# Minibinder variants against a BlaI/MecI/CopY family regulator

The target was a BlaI/MecI/CopY family transcriptional regulator from Actinomycetes.

Target sequence: MSTSRRGLAAHFGPLELAILEVLWGGGEMDVAECVRRLRGDQAYTTVKTVMERLVVKGFLARRKEGRQYVYWPARPRAEVEQAVAAEQVRQLVDGFGDLAVANFVRAVREDADQLAQVRALLAEIEDDPR

Starting binder sequence: SHMSIAGQFAALIAAYGLKTVFKMTLKEVRKSPRLDYLFVIQNAEALIEQEEPDSEEAKRLRRLRRRNVRRLRREQ

Co-folded model of the target and the binder:
């Protein structure tokens, strides 16, 4: 599993993420086509319900074509990844307050390349007083 | 049972990259009225002081901390 997929898995349910991966890779499709591409034993009605929920949440869009809906990603993968990352960070900061940065530093301290990157990022903060 | 706070940050860094997670963390800390922005700078400074206590980076961080303390006092 790619690094970005692992991060998304912490935010989405397994079927939600599988559907998003199919749509980001495949463009427009109806529910039947999404079910075929999932290669699992998921019921059509279960997949349809989750796809409709993803539309309500703003991750998919849809349009009626004849008697069925066609779905596509409303947001690119990269945008969703950034939004999910921001939400996960917000939850950590809200939950742990003043210790958030200390724990970020602990996460990077054993990796010299990451430590050097932290130093560079802190220099950027000095140039931005906000 | 559950992942530590540092483990959760490590997972975020692995998934999204260090620069992204660091900037998001500082942005969220700046927004929170209950967080002491001073602790954000102090913890980053402490890491650099352990590695290079006399570095220009450590000196810049201490100056930034002093500026932010003054700003936060006036804004409160």
């Amino acid at each position: 599993m790619s690094t970005s997929r692992r991060g998304l898995a912490a935010h989405f349910g397994p079927l939600e993420l599988a559907i998003l991966e199919v749509l980001w890779g495949g463009g427009e499709m109806d529910v039947a086509e999404c079910v075929r591409r999932l290669r699992g034993d998921q019921a059509y009605t279960t997949v349809k319900t989750v796809m409709e929920r993803l539309v309500v949440k703003g991750f998919l869009a849809r349009r009626k074509e004849g008697r069925q809906y066609v779905y596509w990603p409303a947001r690119p993968r990269a945008e969703v990844e950034q939004a999910v990352a921001a939400e996960q960070v917000r939850q950590l900061v809200d939950g742990f307050g003043d210790l958030a940065v200390a724990n970020f530093v602990r996460a990077v301290r054993e990796d010299a390349d990451q430590l050097a990157q932290v130093r560079a990022l802190l220099a950027e903060i000095e140039d931005d007083p906000r | 049972s559950h992942m530590s706070i540092a483990g959760q940050f490590a997972a975020l860094i692995a998934a999204y990259g260090l620069k992204t997670v660091f900037k998001m963390t500082l942005k969220e800390v700046r927004k929170s009225p209950r967080l002491d922005y001073l602790f954000v700078i102090q913890n980053a400074e402490a890491l650099i002081e352990q590695e290079e206590p006399d570095s220009e980076e450590a000196k810049r961080l201490r100056r930034l901390r002093r500026r932010n303390v003054r700003r936060l006092r006036r804004e409160q």

All structures and binding effects described here came from computed models of the complex, and none was measured.

1. The first variant combined A10L and I13V in binder helix 1, where Ala10 grazed target Ala107 and Ile13 rested against target Phe104. Computed binding went down relative to the starting sequence, which remained the parent. The variant could not be placed reliably on the target. Leucine may have crowded a tight spot, or the shorter valine may have left target Phe104 less covered.

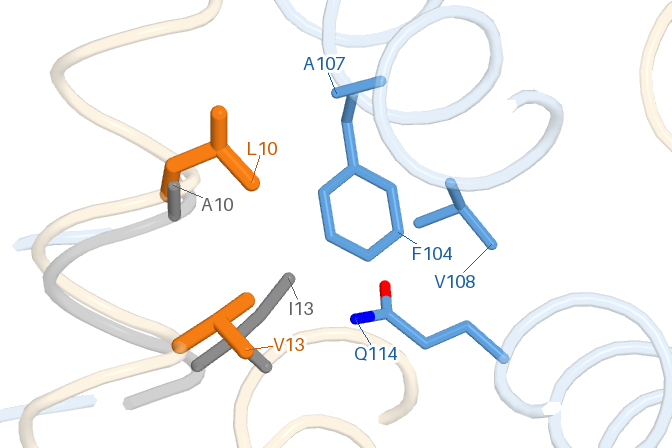
A10L and I13V near target Phe104 and Ala107, with old side chains in gray, new ones in orange and target residues in blue. Only one of the repeated predictions is pictured each time, with dashes for its possible hydrogen bonds; only those that persist from model to model count as bonds in the text.

2. L18F and L47Y put aromatic rings in helices 2 and 3. Binder Leu18 had touched target Phe104, Gln114, Gln117 and Val118, while binder Leu47 met target Val105, Arg109 and Leu115. The pair was disfavored by the calculation. No dependable binding arrangement emerged, possibly because one or both rings fitted poorly into spaces that suited leucine.

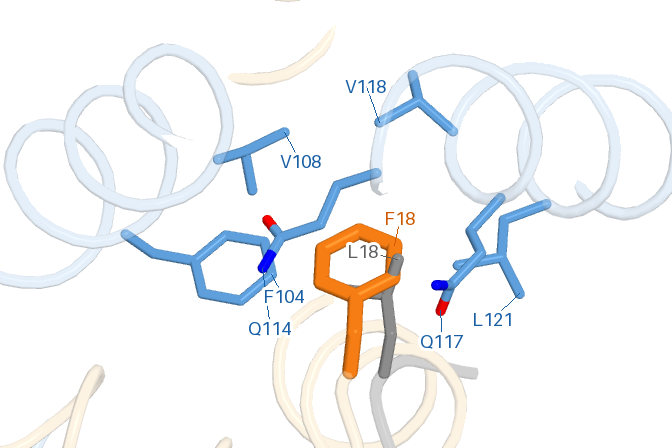
L18F with target Phe104, Gln114, Gln117 and Val118.

3. R30N shortened and neutralized a helix 2 side chain that lay against target Arg130. Predicted affinity stayed about level, and the parent sequence was kept. Binder Asn30 found no steady partner, and contacts elsewhere with target Asp98, Val105 and Leu122 lapsed. The original pairing of two positively charged arginines probably contributed little.

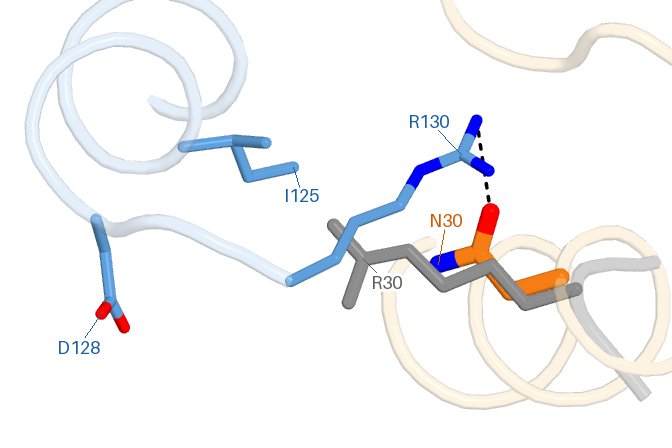
R30N near target Ile125, Asp128 and Arg130.

4. I48W enlarged a helix 3 residue that had leaned on target Arg119. The calculation showed no clear preference, so the replacement was not adopted. The tryptophan lay against target Leu115 instead, and the salt bridge from binder Lys23 to target Glu124 disappeared. The site apparently had room to exchange one contact for another.

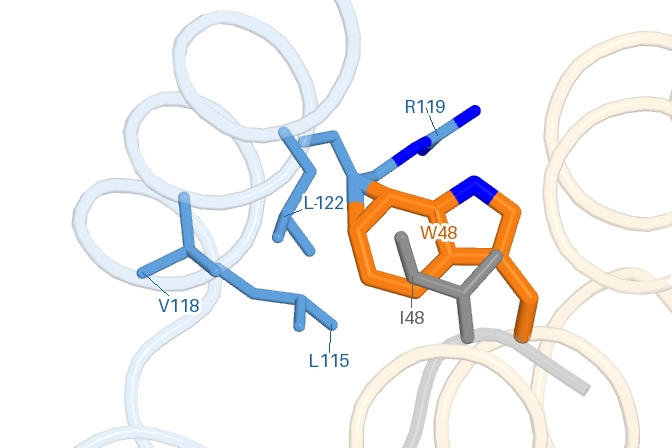
I48W beside target Leu115, Val118, Arg119 and Leu122.

5. F9H and A14I both altered helix 1. Binder Phe9 had sat among target Leu92, Ala100, Asn103 and Phe104, whereas binder Ala14 only brushed target Thr3. The result was a predicted loss, with no trustworthy model of the new contacts. A polar histidine may have suited the largely hydrophobic patch poorly, although the added bulk of isoleucine could also have contributed.

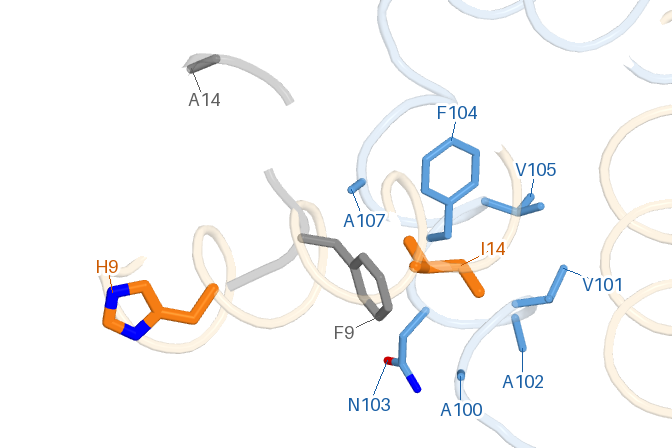
F9H and A14I overlaid on the parent pose, with target Ala100, Asn103 and Phe104.

6. F9L was paired with K23R in helix 2. Binder Phe9 had occupied the patch around target Leu92 and Phe104, and binder Lys23 formed a salt bridge with target Glu124. Predicted affinity rose sharply, and this variant became the parent sequence. Binder Leu9 touched target Leu92, Phe104 and Ala107, and the arginine preserved the bridge. Binder Asn43 gained a hydrogen bond to the backbone of target Asp98, while binder Tyr16 lost one to the backbone of target Gly7. Leucine may have fitted more easily while keeping the patch hydrophobic, but neither replacement was tested alone.

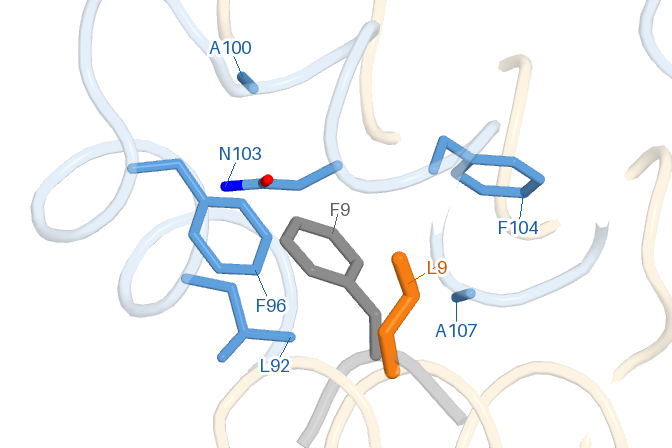
F9L among target Leu92, Asn103, Phe104 and Ala107.

7. E52Y replaced a binder loop glutamate that formed a salt bridge with target Arg119. Computed binding was essentially unchanged, and the glutamate stayed. The tyrosine lay against target Val105 and Arg109, while binder Glu51 lost its bridge to that same arginine. New packing may have roughly compensated for the missing charge pairs.

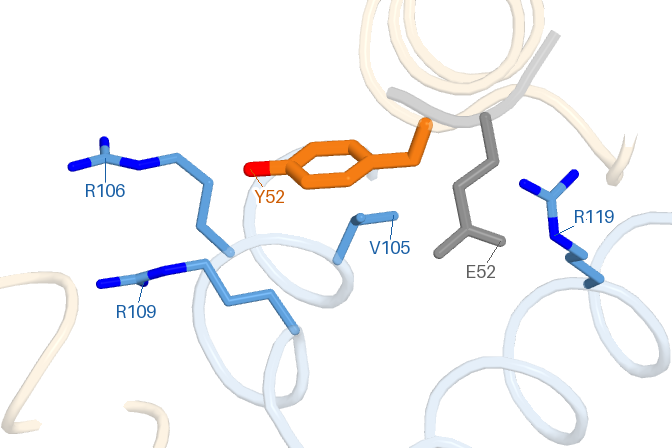
E52Y with target Val105, Arg109 and Arg119, the parent binder overlaid on the new pose.

8. L35F changed a helix 3 residue that rested on target Gly97. The variant was expected to be a much weaker binder, and its position on the target was uncertain. Because glycine has no side chain, the leucine lay close to the target backbone, where a rigid ring may not have fitted.

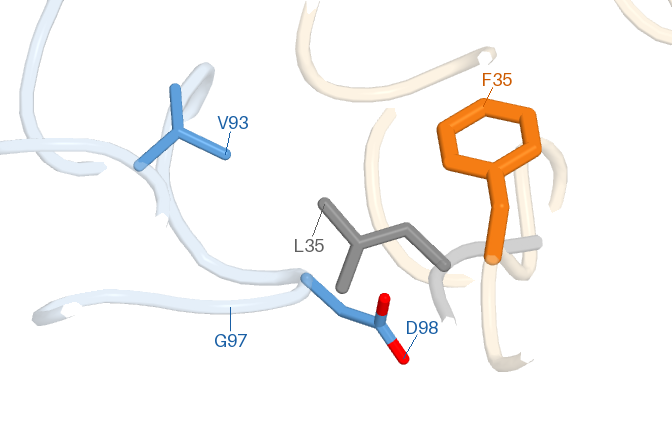
L35F near target Val93, Gly97 and Asp98.

9. L26F made the same exchange in helix 2, where binder Leu26 touched target Ile125. Computed binding went down steeply. The ring reached target Val101 and Leu122 as well as Ile125, but binder Phe22 lost target Val101 and binder Leu9 lost target Ala107. The added contacts did not account for the outcome, though the ring may have disturbed neighboring packing.

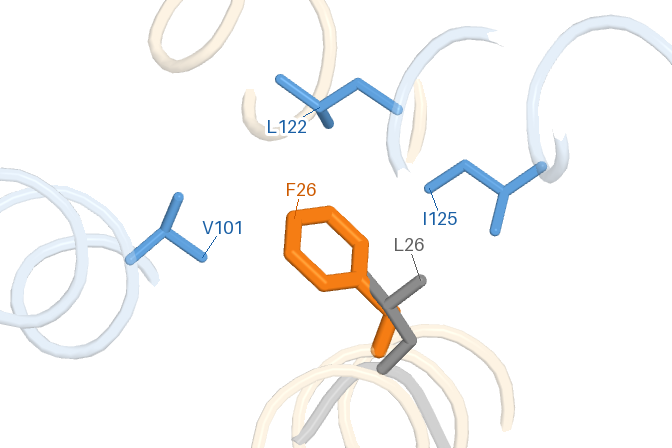
L26F with target Val101, Leu122 and Ile125.

10. Y16E and E57D altered helices 1 and 4. Binder Tyr16 had lain against target Ala85, and binder Glu57 against target Arg119. A large predicted loss followed, and the complex could not be modelled with confidence. Glutamate removed an aromatic surface and may have been repelled by nearby target Glu81, while the shorter aspartate may have fallen short of its partner.

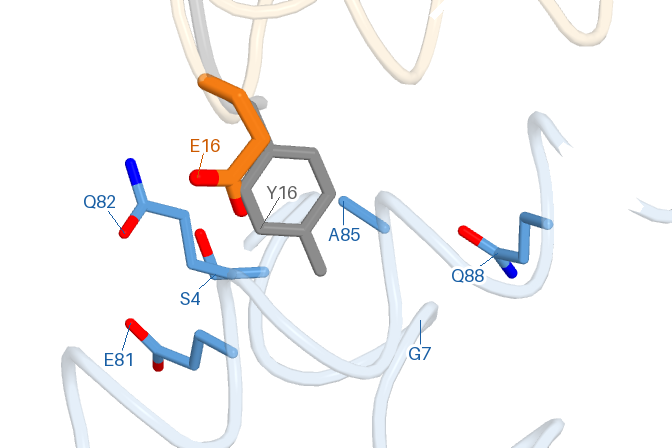
Y16E near target Glu81, Gln82 and Ala85.

11. I48A was combined with R60K in helix 4. Binder Ile48 had contacted target Val105 and Arg119, and binder Arg60 only skimmed target Ala120 and Ala123. The calculation strongly disfavored the variant and left its placement unresolved. Since tryptophan had been tolerated at binder position 48 in the earlier parent, that site may have needed some bulk, but an effect of the lysine could not be excluded.

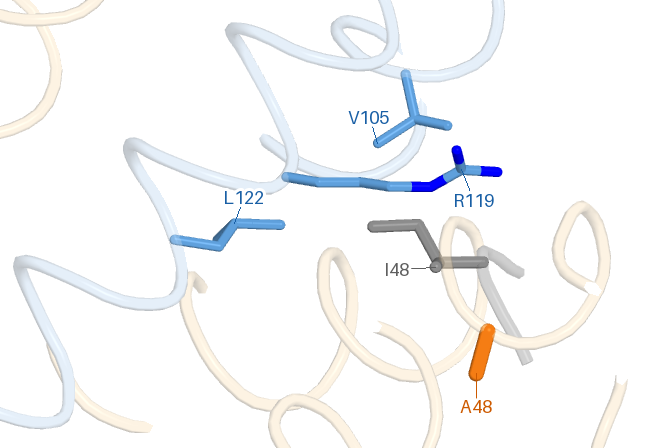
I48A overlaid on the parent pose, with target Val105, Arg119 and Leu122.

12. R30Q came with V40L in helix 3. Binder Arg30 had hydrogen-bonded to the backbone of target Arg130, and binder Val40 sat against target Asp98 and Val101. Predicted affinity fell sharply, and no reliable contacts could be read. The earlier tolerance of R30N made crowding by leucine the likelier cause, although that test used a different parent and a different amide.

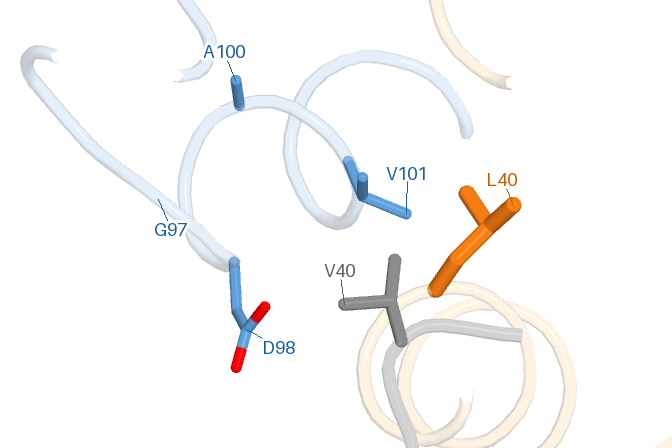
V40L beside target Gly97, Asp98 and Val101.

13. L18M replaced the binder leucine lying among target Phe104, Gln114, Gln117 and Val118. There was no clear predicted gain or loss, and the parent sequence was retained. Methionine kept those partners and also reached target Leu121. Its flexible hydrophobic chain seemed to serve much as leucine had.

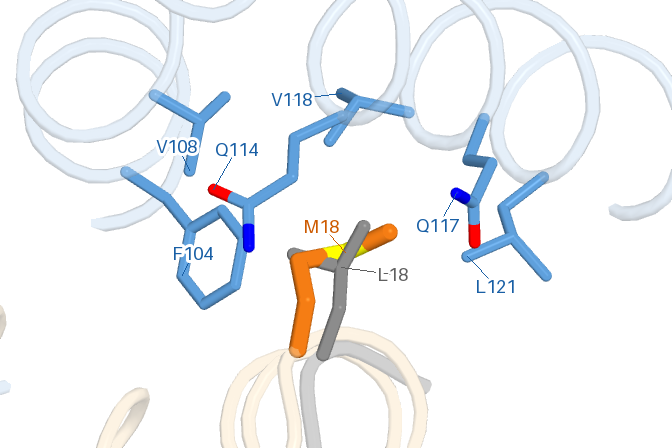
L18M among target Phe104, Gln114, Gln117, Val118 and Leu121.

14. Y16F removed the hydroxyl from the binder ring that touched target Ala85. The replacement was favored by the calculation and joined F9L and K23R in the parent sequence. Binder Phe16 met target Glu81, Gln82 and Ala85, and the pose shifted. Binder Ile5, Ala6 and Leu9 gained contact with target Asn103, while binder Ile13 and Val21 left target Phe104. With no hydroxyl needing water or a hydrogen-bond partner, the ring may have settled more readily against the target helix.

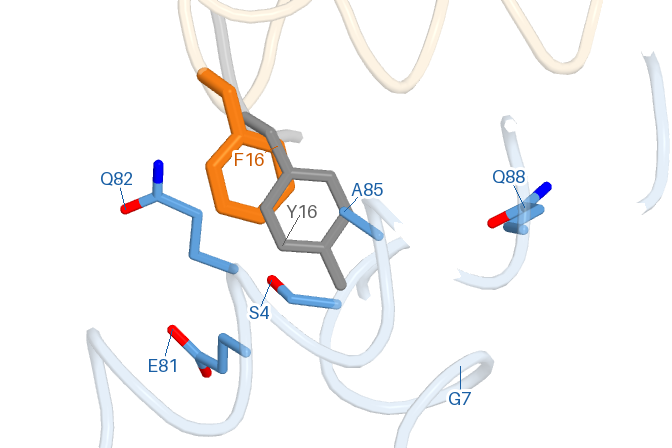
Y16F with target Glu81, Gln82 and Ala85.

15. I5V and R71E lay near opposite ends of the binder sequence. Ile5 had touched target Phe96 and Asn103, and binder Arg71 sat near the like-charged target Arg130. The variant was expected to be a weaker binder. Valine contacted target Phe96, Leu99 and Ala100, glutamate found no lasting partner, and binder Phe16 lost target Glu81. The charge reversal thus produced no salt bridge, and the smaller valine may have changed how helix 1 was seated.

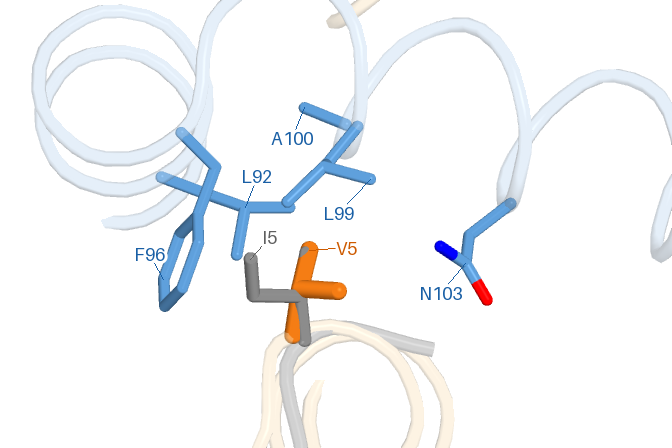
I5V with target Phe96, Leu99, Ala100 and Asn103, the parent binder overlaid on the new pose.

16. R67K changed a helix 4 arginine that formed a salt bridge with target Glu126. Computed binding went down markedly. Lysine made no steady target contact, the pose moved, and the bridge from binder Arg34 to target Asp98 was also lost. Positive charge alone was apparently insufficient, perhaps because the pairing needed arginine's reach and broad hydrogen-bonding group.

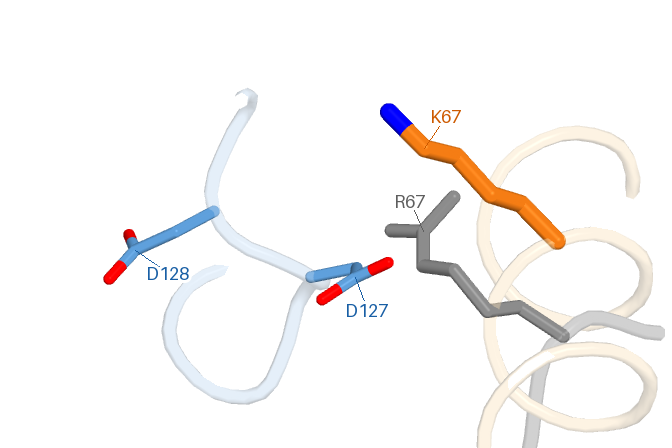
R67K near target Asp127 and Asp128, the parent binder overlaid on the new pose.

17. R23T and E28Q each removed a charge from helix 2. Binder Arg23 had paired with target Glu124, and binder Glu28 lay along target Val89, Arg90 and Val93. Together they gave a large predicted loss. Threonine had no stable partner, and glutamine retained target Arg90 and Val93 but not Val89. The broken salt bridge was a plausible cause, as was reduced attraction to target Arg90.

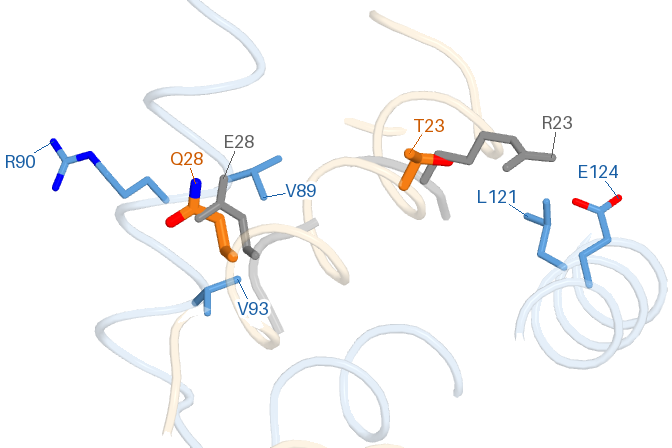
R23T and E28Q with target Val89, Arg90, Val93 and Glu124.

18. L64R introduced a charge in helix 4, where the leucine had rested against target Leu122 and Glu126. Predicted affinity fell far below that of the parent sequence. The binder shifted, and the arginine made no persistent contact, even with target Glu126. Leucine's nonpolar packing had probably helped hold this helix against the target.

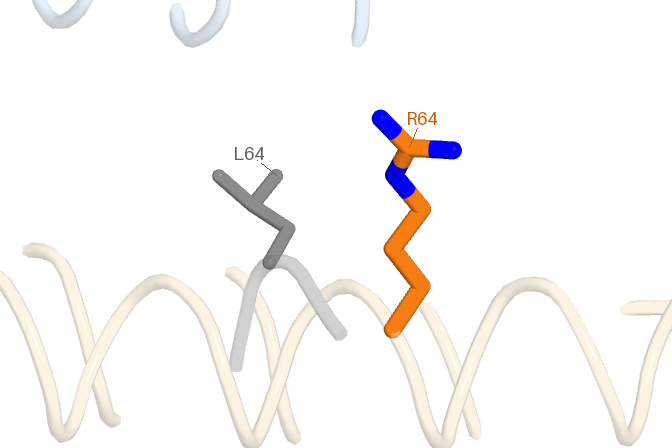
L64R with the parent binder overlaid on the new pose and no target residue near enough to draw.

19. F16Y restored the helix 1 hydroxyl, and R71F placed a ring in helix 4. Binder Phe16 had touched target Glu81, Gln82 and Ala85, while binder Arg71 lay near target Arg130. The variant was strongly disfavored by the calculation and had no well-defined bound position. Undoing Y16F probably explained part of the loss, and its size suggested that R71F added a cost.

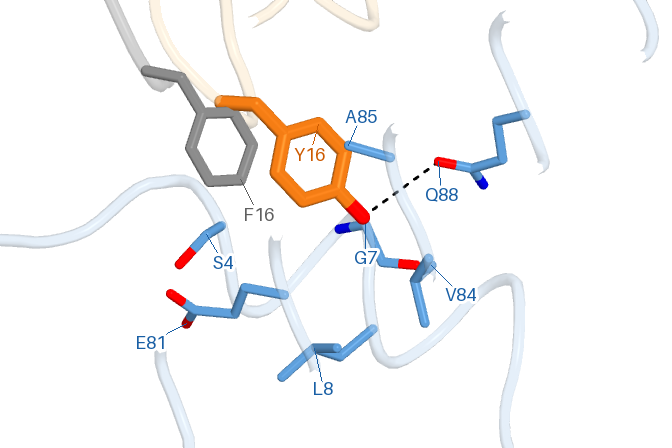
F16Y near target Glu81, Val84, Ala85 and Gln88.

The best design was variant 14, which carried F9L, Y16F and K23R. It had a confidently modelled interface and was expected to be a much stronger binder than the starting sequence.

Final binder sequence: SHMSIAGQLAALIAAFGLKTVFRMTLKEVRKSPRLDYLFVIQNAEALIEQEEPDSEEAKRLRRLRRRNVRRLRREQ

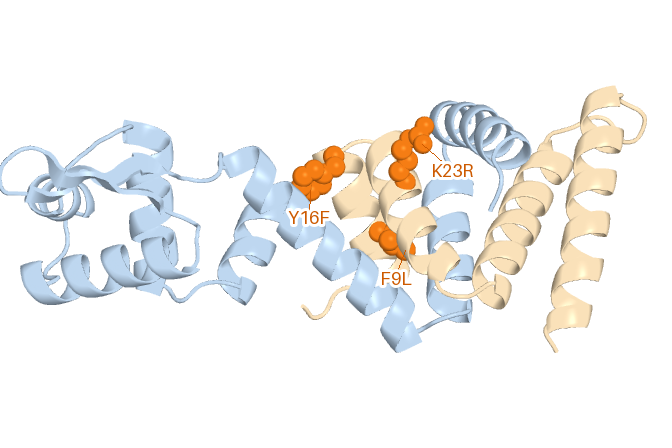
The whole final complex, with the target in pale blue, the binder in pale orange and the side chains from F9L, Y16F and K23R as orange spheres.

The predictions favored a hydrophobic face with side chains of closely matched size. Binder Leu9, Leu18, Phe22 and Phe39 surrounded target Phe104, although the last two were never varied. Leucine was favored at binder position 9 in combination with Arg23, and position 18 accepted leucine or methionine. Phenylalanine was preferred to tyrosine at binder position 16, against target Glu81, Gln82 and Ala85. Single replacements supported keeping binder Leu26 on target Ile125, binder Leu35 on target Gly97 and binder Leu64 on target Leu122.

Around that face, the predictions favored arginines opposite the target's glutamates, most clearly binder Arg67 with target Glu126 and, on evidence from paired replacements, binder Arg23 with target Glu124. Binder positions 30, 48 and 52 tolerated asparagine, tryptophan and tyrosine, respectively, without a predicted gain. The calculations argued against phenylalanine at binder positions 26 and 35, arginine at 64 and lysine at 67. Less directly, they also argued against histidine at 9, glutamate at 16 and smaller side chains at 5, 13 and 48.